# Fitting a nanobody to a DUF4177 domain-containing protein

A tryptophan projects from a helix of the target, a DUF4177 domain-containing protein from Prevotellaceae. Around it lie phenylalanines, charged side chains and a glycine-rich loop. All structures and outcomes here are computed predictions, not experimental measurements.

Target sequence: MWGIYYKVNGKGQYKNYMDGTYTEMKKASDELIARATAKGFKMIRRAQGTGGVNLTYSDGKTRVEIVYVENERDREWLAFFDKCQAEREAKAA

Starting nanobody: QVQLVESGGGLVQPGGSLRLSCAASGFTISTAFMGWYRQAPGKQRELVARFSEGVSPDYADSVKGRFTISGDNAKNTVYLQMNSLKPEDTAVYYCNARLLVSRYYFDYDDYWGQGTQVTVSS

Predicted starting complex, target first:
């Protein structure tokens, strides 16, 4: 099962956009990217690692990270990483 | 060379306690995401506890209030204190370290120990 997650301007936690099969994810991704492109967003970064793929789009003012994660352990890892970042930021404040 | 060596497993009666140790080498535990997982025969490996420096630990619901994960930076060792043990806790316990290789959460190396057996039976 695939998940698409996103984060706007690097703020807050990653939000779930959809969960589904590879085919459903691909369709949802194509639609999301087409919508972003129509609004003047362009891909400014593509990164890939063990735990997923991250695409960053921007229109020069707003940045959106779109993240693709397949397996349950890396989806749970994303949630734990967000918690760690939030707690560390709170302590630094 | 990254290495994780678990110890402290054994046979214990229900209601007993054990302390597992994970001695780490090749990296500093304060820079990693450390955890304990377990696998019972015929079951999938499951998370027991995990933490990172300065962050409140996560625990599986089945062990909350009974198990405590902690670290000793001076010894570069992570512990799992297991109290009020139940037969359902019987499993091989594995130490895990996840090291980020960049600033991206998805860009990591995963390391596992060989495991230590915990058996809870009357």
């Amino acid at each position: 099962m695939w998940g698409i997650y996103y984060k706007v301007n690097g703020k807050g936690q990653y939000k779930n956009y959809m969960d589904g099969t590879y085919t459903e994810m691909k369709k949802a991704s194509d639609e999301l990217i087409a919508r972003a492109t129509a609004k003047g967003f362009k891909m400014i970064r593509r990164a890939q690692g063990t735990g997923g793929v991250n695409l960053t789009y921007s229109d020069g003012k707003t940045r959106v990270e779109i993240v693709y994660v397949e397996n349950e352990r890396d989806r749970e890892w994303l949630a734990f990483f967000d918690k760690c970042q939030a707690e560390r930021e709170a302590k630094a404040a | 060379q990254v290495q994780l060596v678990e110890s402290g497993g054994g046979l214990v009666q229900p209601g007993g306690s054990l302390r597992l140790s994970c001695a780490a080498s090749g990296f500093t535990i304060s820079t990693a995401f450390m955890g304990w997982y377990r696998q019972a025969p015929g079951k999938q490996r499951e998370l027991v506890a995990r933490f990172s420096e300065g962050v409140s630990p996560d625990y599986a619901d089945s062990v909350k209030g009974r198990f405590t994960i902690s670290g000793d930076n001076a010894k570069n060792t992570v512990y799992l204190q297991m109290n009020s043990l139940k037969p359902e806790d019987t499993a091989v316990y594995y130490c895990n370290a996840r090291l980020l290789v960049s600033r991206y959460y998805f860009d990591y190396d995963d390391y596992w120990g060989q495991g230590t057996q915990v058996t809870v039976s009357s």

Numbering runs sequentially along each chain rather than by an antibody scheme, and all mutations are in the binder. The tryptophan is target Trp77. Initially, binder Phe33 in CDR1 rests against it, as do Arg98, Tyr105 and Tyr108 in CDR3. CDR2 follows the same target helix from Phe80 to Lys91.

## Tyr104Glu + Phe106Leu

When you put Tyr104Glu + Phe106Leu into the binder, predicted affinity falls. Binder Phe106 originally lies along the target loop from Ala47 to Gly52, while Tyr104 only grazes target Arg45. The variant has no reliable pose, so contacts cannot explain the drop.

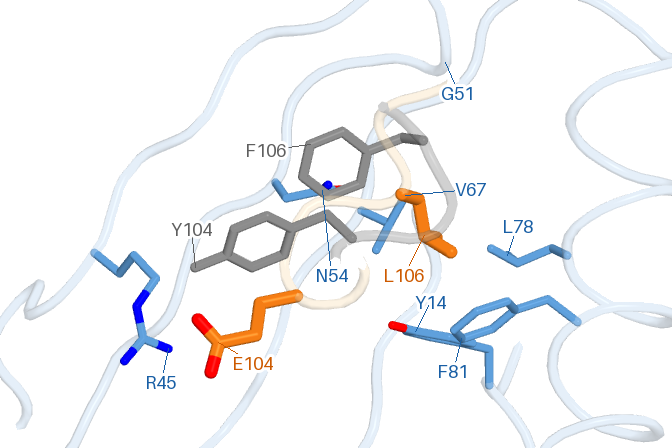
Phe106Leu and Tyr104Glu near target Arg45, Gly51 and Asn54, with old side chains gray, new ones orange and target residues blue. These views use one predicted model apiece and draw its polar contacts as dashes; only those that persist from model to model count as bonds in the text.

## Ser52Glu + Tyr104Gln

Under Ser52Glu + Tyr104Gln, the interface is predicted to weaken. The small CDR2 serine hydrogen-bonds to target Arg88. Glutamate could in principle pair with that arginine, but this variant cannot be placed with confidence. The starting design stays.

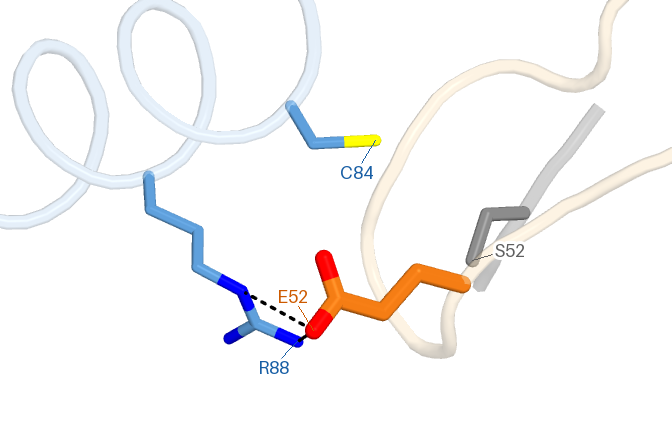
Ser52Glu beside target Cys84 and Arg88.

## Phe106Ala + Asp110Glu

Phe106Ala + Asp110Glu is predicted to bind far more tightly than the best design so far. Binder residue 106 leaves the glycine-rich loop, packs against target Tyr14 and Phe81, and makes backbone hydrogen bonds to Tyr14 and Trp77. Binder Leu100 gains target Trp77 and Phe81, while Glu110 preserves the salt bridge to target Arg73. The smaller alanine may let CDR3 reseat, although neither mutation is tested alone. Both carry forward.

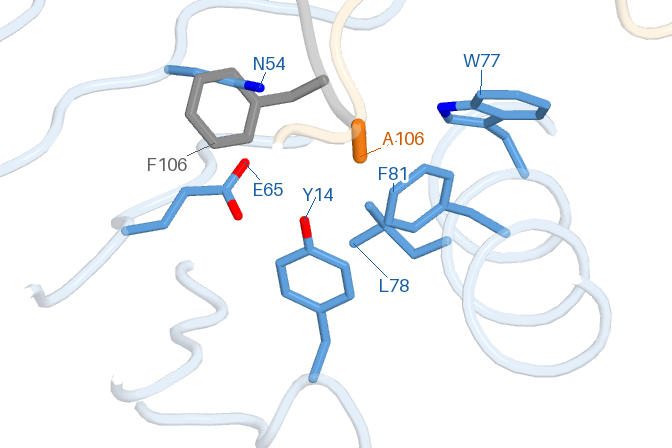
Phe106Ala near target Tyr14, Trp77 and Phe81, with the earlier binder overlaid on the new pose.

## Leu100Phe + Tyr108Leu

With Leu100Phe + Tyr108Leu in the binder, predicted affinity falls sharply. Binder residue 100 gives up target Trp77 and Phe81 and merely brushes Arg88. Binder residue 108 trades target Thr50 and Trp77 for Phe81. Losing this CDR3 cover over the tryptophan is a plausible cost.

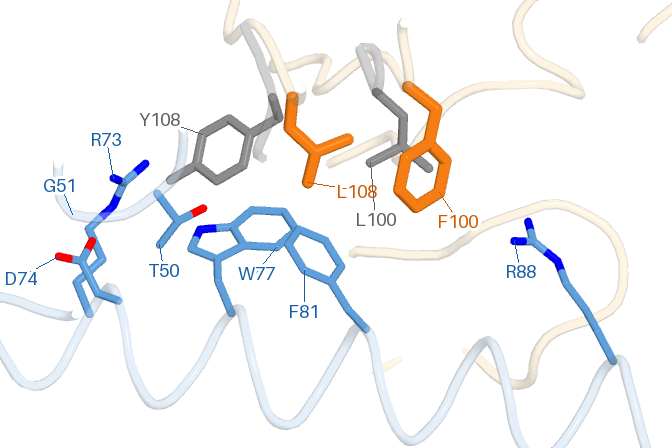
Leu100Phe and Tyr108Leu among target Thr50, Trp77, Phe81 and Arg88.

## Ser52Asp + Asp109His

Under Ser52Asp + Asp109His, the modelled interface becomes weaker. Binder Asp52 turns the hydrogen bond with target Arg88 into a salt bridge, and residue 109 has no steady contact either way. Binder Leu100, however, loses target Trp77. A new charge pair need not repay packing lost elsewhere.

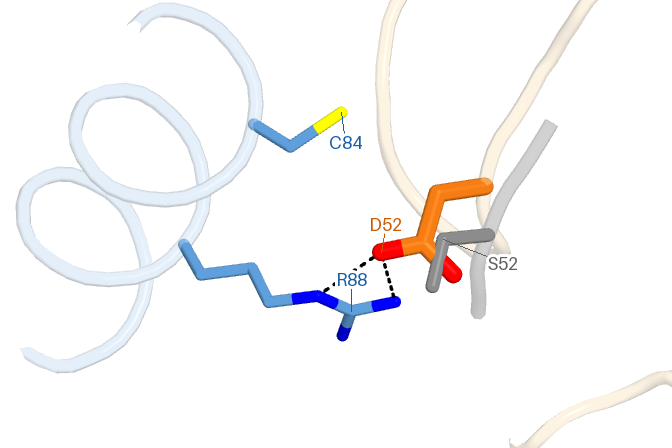
Ser52Asp beside target Cys84 and Arg88.

## Phe33Ile + Arg50Ile

Expect Phe33Ile + Arg50Ile to bind far more loosely than the best design so far. Binder Ile33 keeps target Trp77, Phe80 and Cys84, and binder Ile50 reaches Trp77 as well as Phe80. But the pose shifts, and CDR2 loses hydrogen bonds to target Glu87 and Arg88. Branched side chains may meet the same partners yet seat the binder differently.

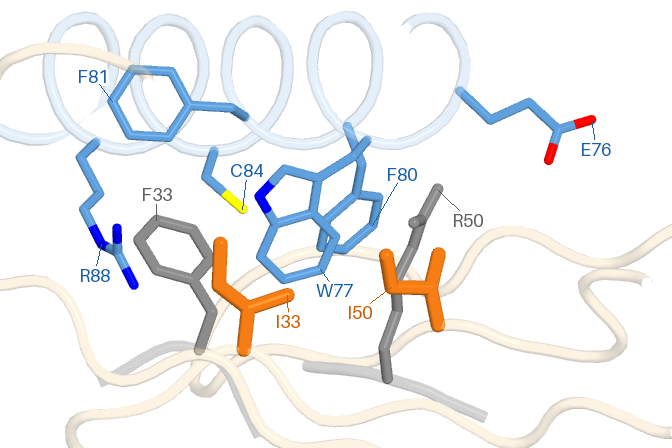
Phe33Ile and Arg50Ile facing target Trp77, Phe80 and Cys84.

## Ser52Glu + Ala106Phe

When you introduce Ser52Glu + Ala106Phe, predicted affinity drops. Binder Glu52 forms a salt bridge with target Arg88, and binder Phe106 adds packing against target Val67, Trp77 and Leu78. Meanwhile binder Glu53 and Val55 lose contacts with Arg88, and binder Leu100 leaves Trp77. These losses may outweigh the local gains.

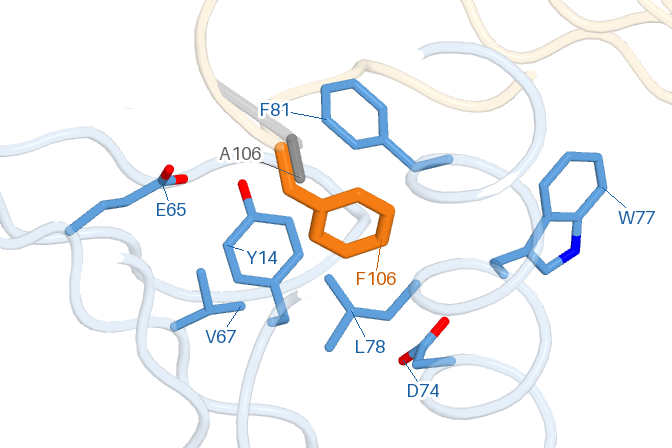
Ala106Phe among target Tyr14, Val67, Trp77, Leu78 and Phe81.

## Asp58Glu + Tyr108Leu

Under Asp58Glu + Tyr108Leu, the predicted interface becomes much weaker. Binder Asp58 had paired with target Lys83, and binder Tyr108 had covered target Thr50 and Trp77. Glutamate keeps the charge whereas leucine discards the ring, but without a dependable pose the cause stays open.

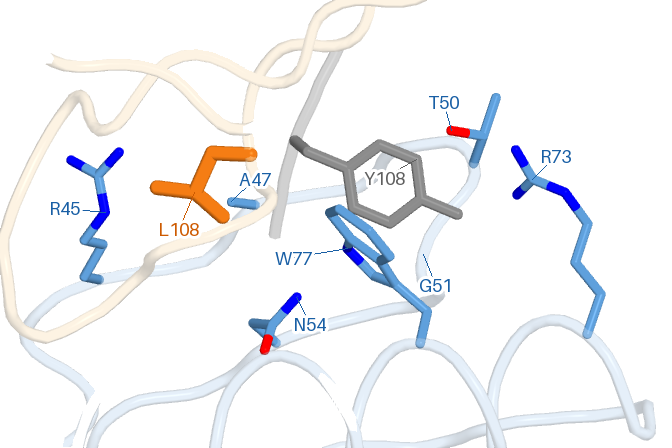
Tyr108Leu near target Thr50, Gly51 and Trp77.

## Ala106Leu + Asp107Thr

Ala106Leu + Asp107Thr is modelled as far looser than the best design so far. Binder residue 106 exchanges target Tyr14, Trp77 and Phe81 for Gly51 and Val67. Neutral Thr107 loses the aspartate's salt bridge to target Arg45 and hydrogen bond to Asn54, and only skims the glycine-rich loop. Either change could unsettle CDR3.

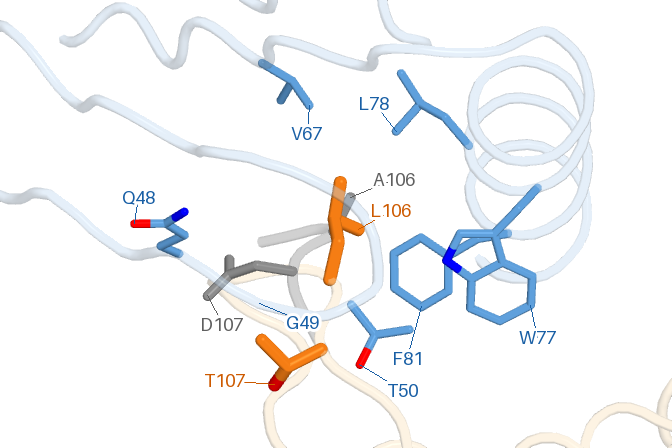
Ala106Leu and Asp107Thr near target Gln48, Thr50, Val67 and Trp77.

## Arg50Phe + Tyr105Val

When you put Arg50Phe + Tyr105Val into the binder, predicted affinity rises. In CDR2, Phe50 spans target Glu76, Trp77 and Phe80, where arginine met only Phe80. Binder residue 105 moves from target Arg45, Thr56 and Glu65 into the hydrophobic patch of Val67, Trp77, Leu78 and Phe81, while binder Ala106 loses its packing on Tyr14 and Phe81. Better matching of nonpolar surfaces probably helps, and both mutations carry forward.

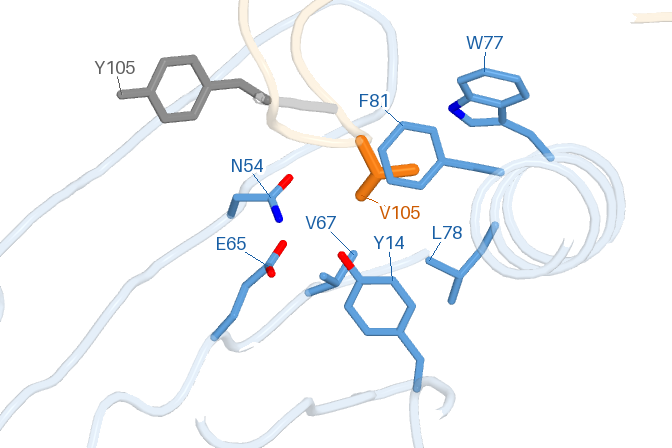
Tyr105Val near target Val67, Trp77, Leu78 and Phe81, with the earlier binder overlaid on the new pose.

## Phe33Glu + Tyr108Thr

Under Phe33Glu + Tyr108Thr, the computed interface weakens greatly. Binder Glu33 hydrogen-bonds to target Trp77 but places a charge among aromatic rings, where shedding water is likely costly. Binder Thr108 still touches Trp77 but lacks the tyrosine's contacts with target Thr50 and Gly51.

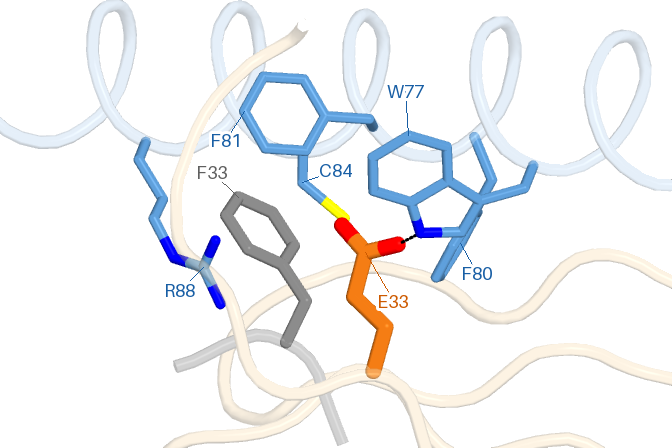
Phe33Glu against target Trp77, Phe80 and Phe81.

## Glu53Asp + Tyr108Ser

Expect Glu53Asp + Tyr108Ser to bind much more loosely than the best design so far. Binder Glu53 had a backbone hydrogen bond to target Arg88. Serine seems too short to span target Thr50 and Trp77 as binder Tyr108 does, though no trustworthy pose confirms this.

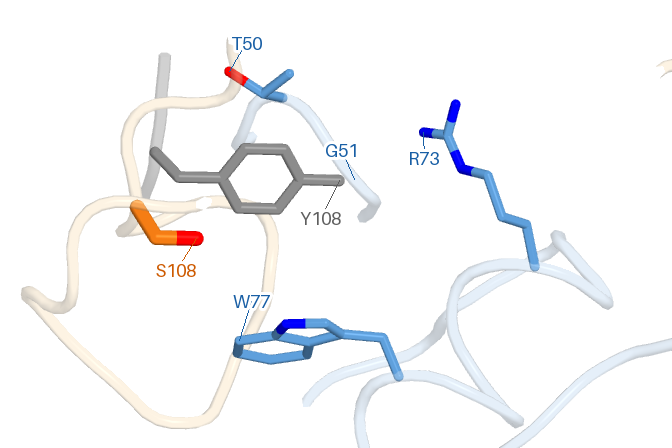
Tyr108Ser near target Thr50, Gly51 and Trp77.

## Gly54Arg + Ser102Asn

With Gly54Arg + Ser102Asn in the binder, predicted affinity falls steeply. Binder Gly54 had a backbone hydrogen bond to target Lys91, while Ser102 hardly reached target Arg45. Arginine adds bulk and positive charge near that lysine, a possible problem, but the variant's placement is uncertain.

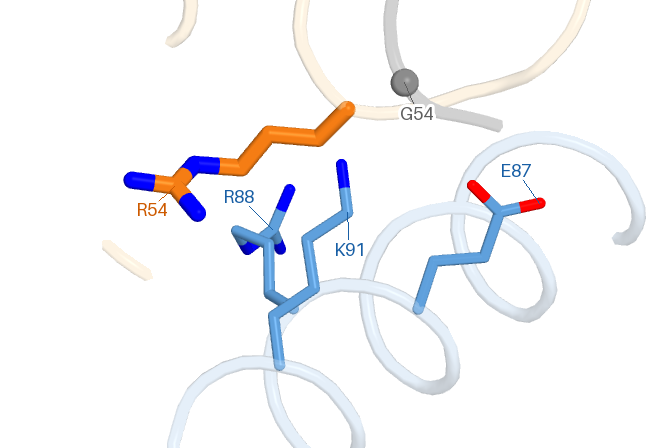
Gly54Arg near target Glu87, Arg88 and Lys91.

## Pro57Val + Asp58Gly

Under Pro57Val + Asp58Gly, the interface is predicted to become far weaker. Both original CDR2 residues hold target Lys83, proline by a backbone hydrogen bond and aspartate by a salt bridge. The replacements may make the loop too flexible, although no reliable pose emerges.

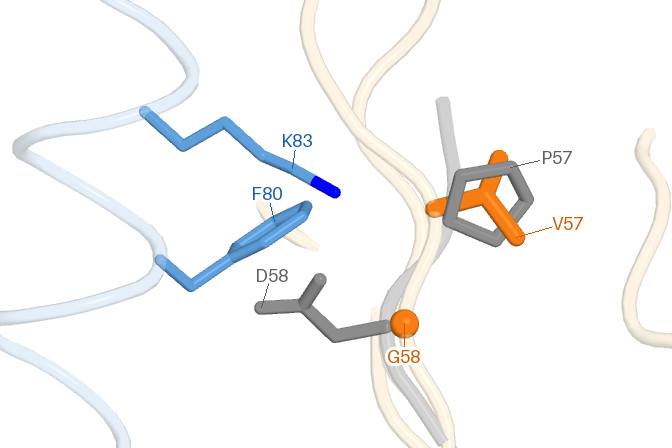
Pro57Val and Asp58Gly beside target Phe80 and Lys83, with the variant overlaid on the earlier design's pose.

## Ser52Tyr + Arg98Tyr

Ser52Tyr + Arg98Tyr is predicted to be far looser than the best design so far. Binder Ser52 had nestled against target Phe80 and Arg88, where a ring may not fit. Binder Arg98 had lain on target Trp77, despite the like charge of target Arg73 nearby. The new contacts cannot be determined.

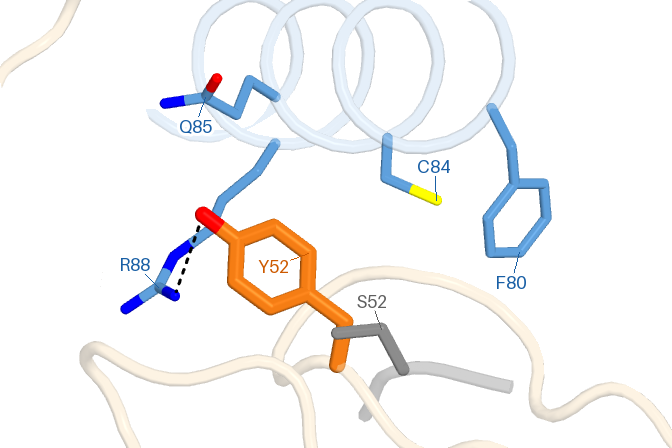
Ser52Tyr among target Phe80, Cys84 and Arg88.

## Gly54Tyr + Arg98Thr

When you introduce Gly54Tyr + Arg98Thr, predicted affinity plunges. CDR2 may need glycine's backbone freedom beside target Lys91, and threonine offers target Trp77 less surface than arginine does. Lacking a credible pose, both ideas remain guesses.

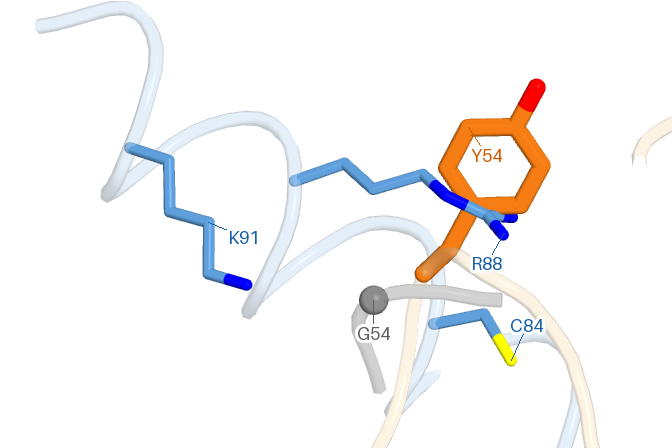
Gly54Tyr near target Arg88 and Lys91, with the variant overlaid on the earlier design's pose.

## Asp58Tyr + Val105Phe

Under Asp58Tyr + Val105Phe, the modelled interface becomes neither stronger nor weaker. Binder Tyr58 keeps target Phe80 but gives up the Lys83 salt bridge. Binder Phe105 retains valine's contacts and adds target Asn54. Gain and loss may cancel, and neither mutation is kept.

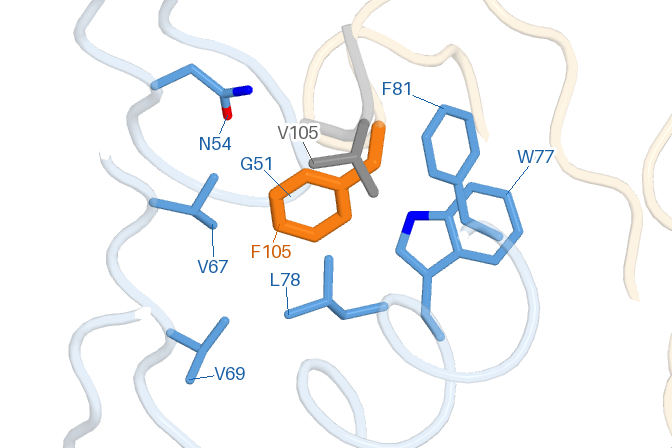
Val105Phe among target Asn54, Val67, Trp77 and Phe81.

## Ser102Gly + Val105Asn

Expect Ser102Gly + Val105Asn to bind more tightly than the best design so far. Binder residue 102 still only grazes target Arg45, and polar Asn105 leaves the hydrophobic patch for target Asn54. Binder Ala106 returns to target Tyr14 and Phe81, binder Val101 gains target Gly49, and CDR2 adds packing on target Lys83. The benefit may come from CDR3 rearranging. Both mutations carry forward.

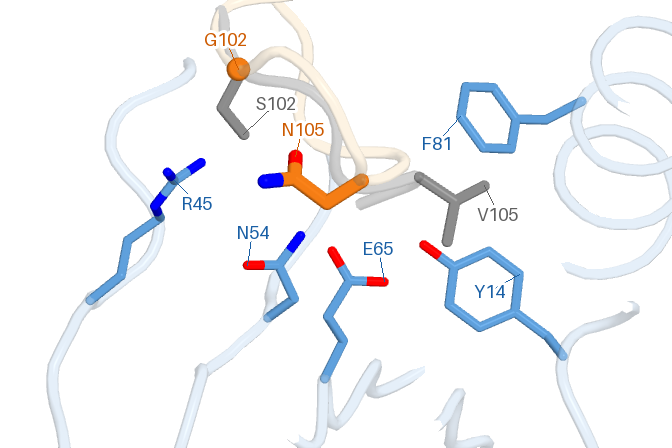
Ser102Gly and Val105Asn near target Arg45 and Asn54, with the earlier binder overlaid on the new pose.

## Leu100Gly + Ala106Val

When you put Leu100Gly + Ala106Val into the binder, predicted affinity falls sharply. Glycine removes leucine's packing on target Trp77 and Phe81. Binder Val106 loses alanine's hold on target Tyr14, Trp77 and Phe81, and scarcely reaches Asn54 and Val67. Together they appear to uncover the aromatic cluster, and neither is kept.

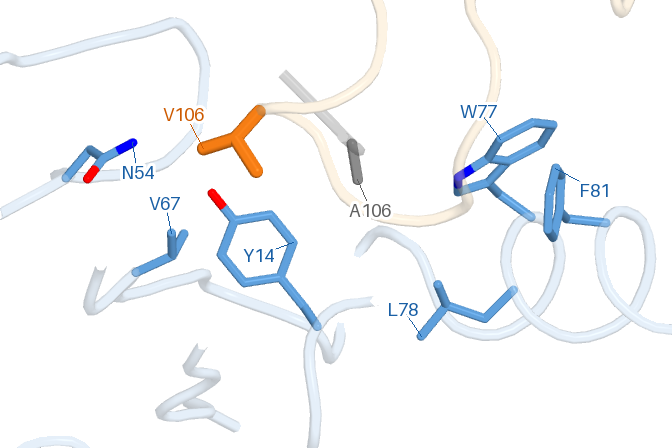
Ala106Val near target Tyr14, Asn54, Val67 and Trp77.

## What this target wants from a binder

The best design overall carries Arg50Phe + Ser102Gly + Tyr105Asn + Phe106Ala + Asp110Glu. It is predicted to bind far better than the starting nanobody, with a confidently modelled interface.

Final sequence: QVQLVESGGGLVQPGGSLRLSCAASGFTISTAFMGWYRQAPGKQRELVAFFSEGVSPDYADSVKGRFTISGDNAKNTVYLQMNSLKPEDTAVYYCNARLLVGRYNADYDEYWGQGTQVTVSS

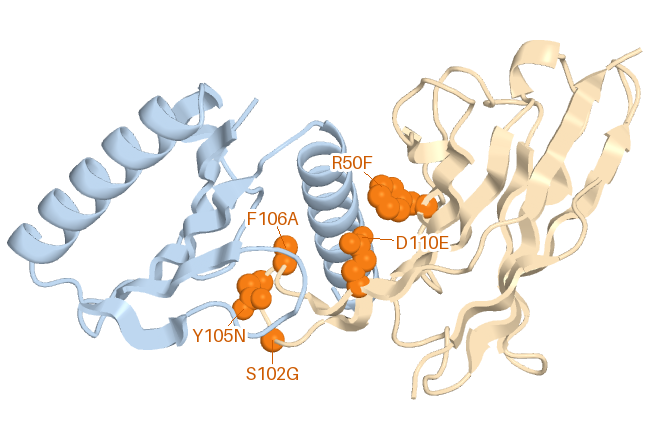
The whole final complex, with the target pale blue, the binder pale orange and side chains that differ from the start as orange spheres.

Because mutations come in pairs, preferences at single positions are inferences. The predictions favor nonpolar cover over target Trp77, Phe80 and Phe81, supplied by aromatic rings at binder positions 33 and 50, leucine at 100 and a small alanine at 106. Binder Tyr108 links the tryptophan to the glycine-rich loop, and every variant replacing it fares far worse.

Around this core, they favor compact Ser52 and Gly54 in the binder, hydrogen-bonded to target Arg88 and Lys91 respectively. Acidic binder residues 58 and 110 pair with target Lys83 and Arg73, though the Lys83 bridge is lost in one variant without net penalty. Binder position 105 accommodates both nonpolar and polar side chains.

The predictions argue against charge at binder position 33, acidic or bulky residues at 52, larger residues at 54 and 106, and replacing Arg98 or Leu100. Judge each mutation across the whole interface, since a new contact can come with the loss of others nearby.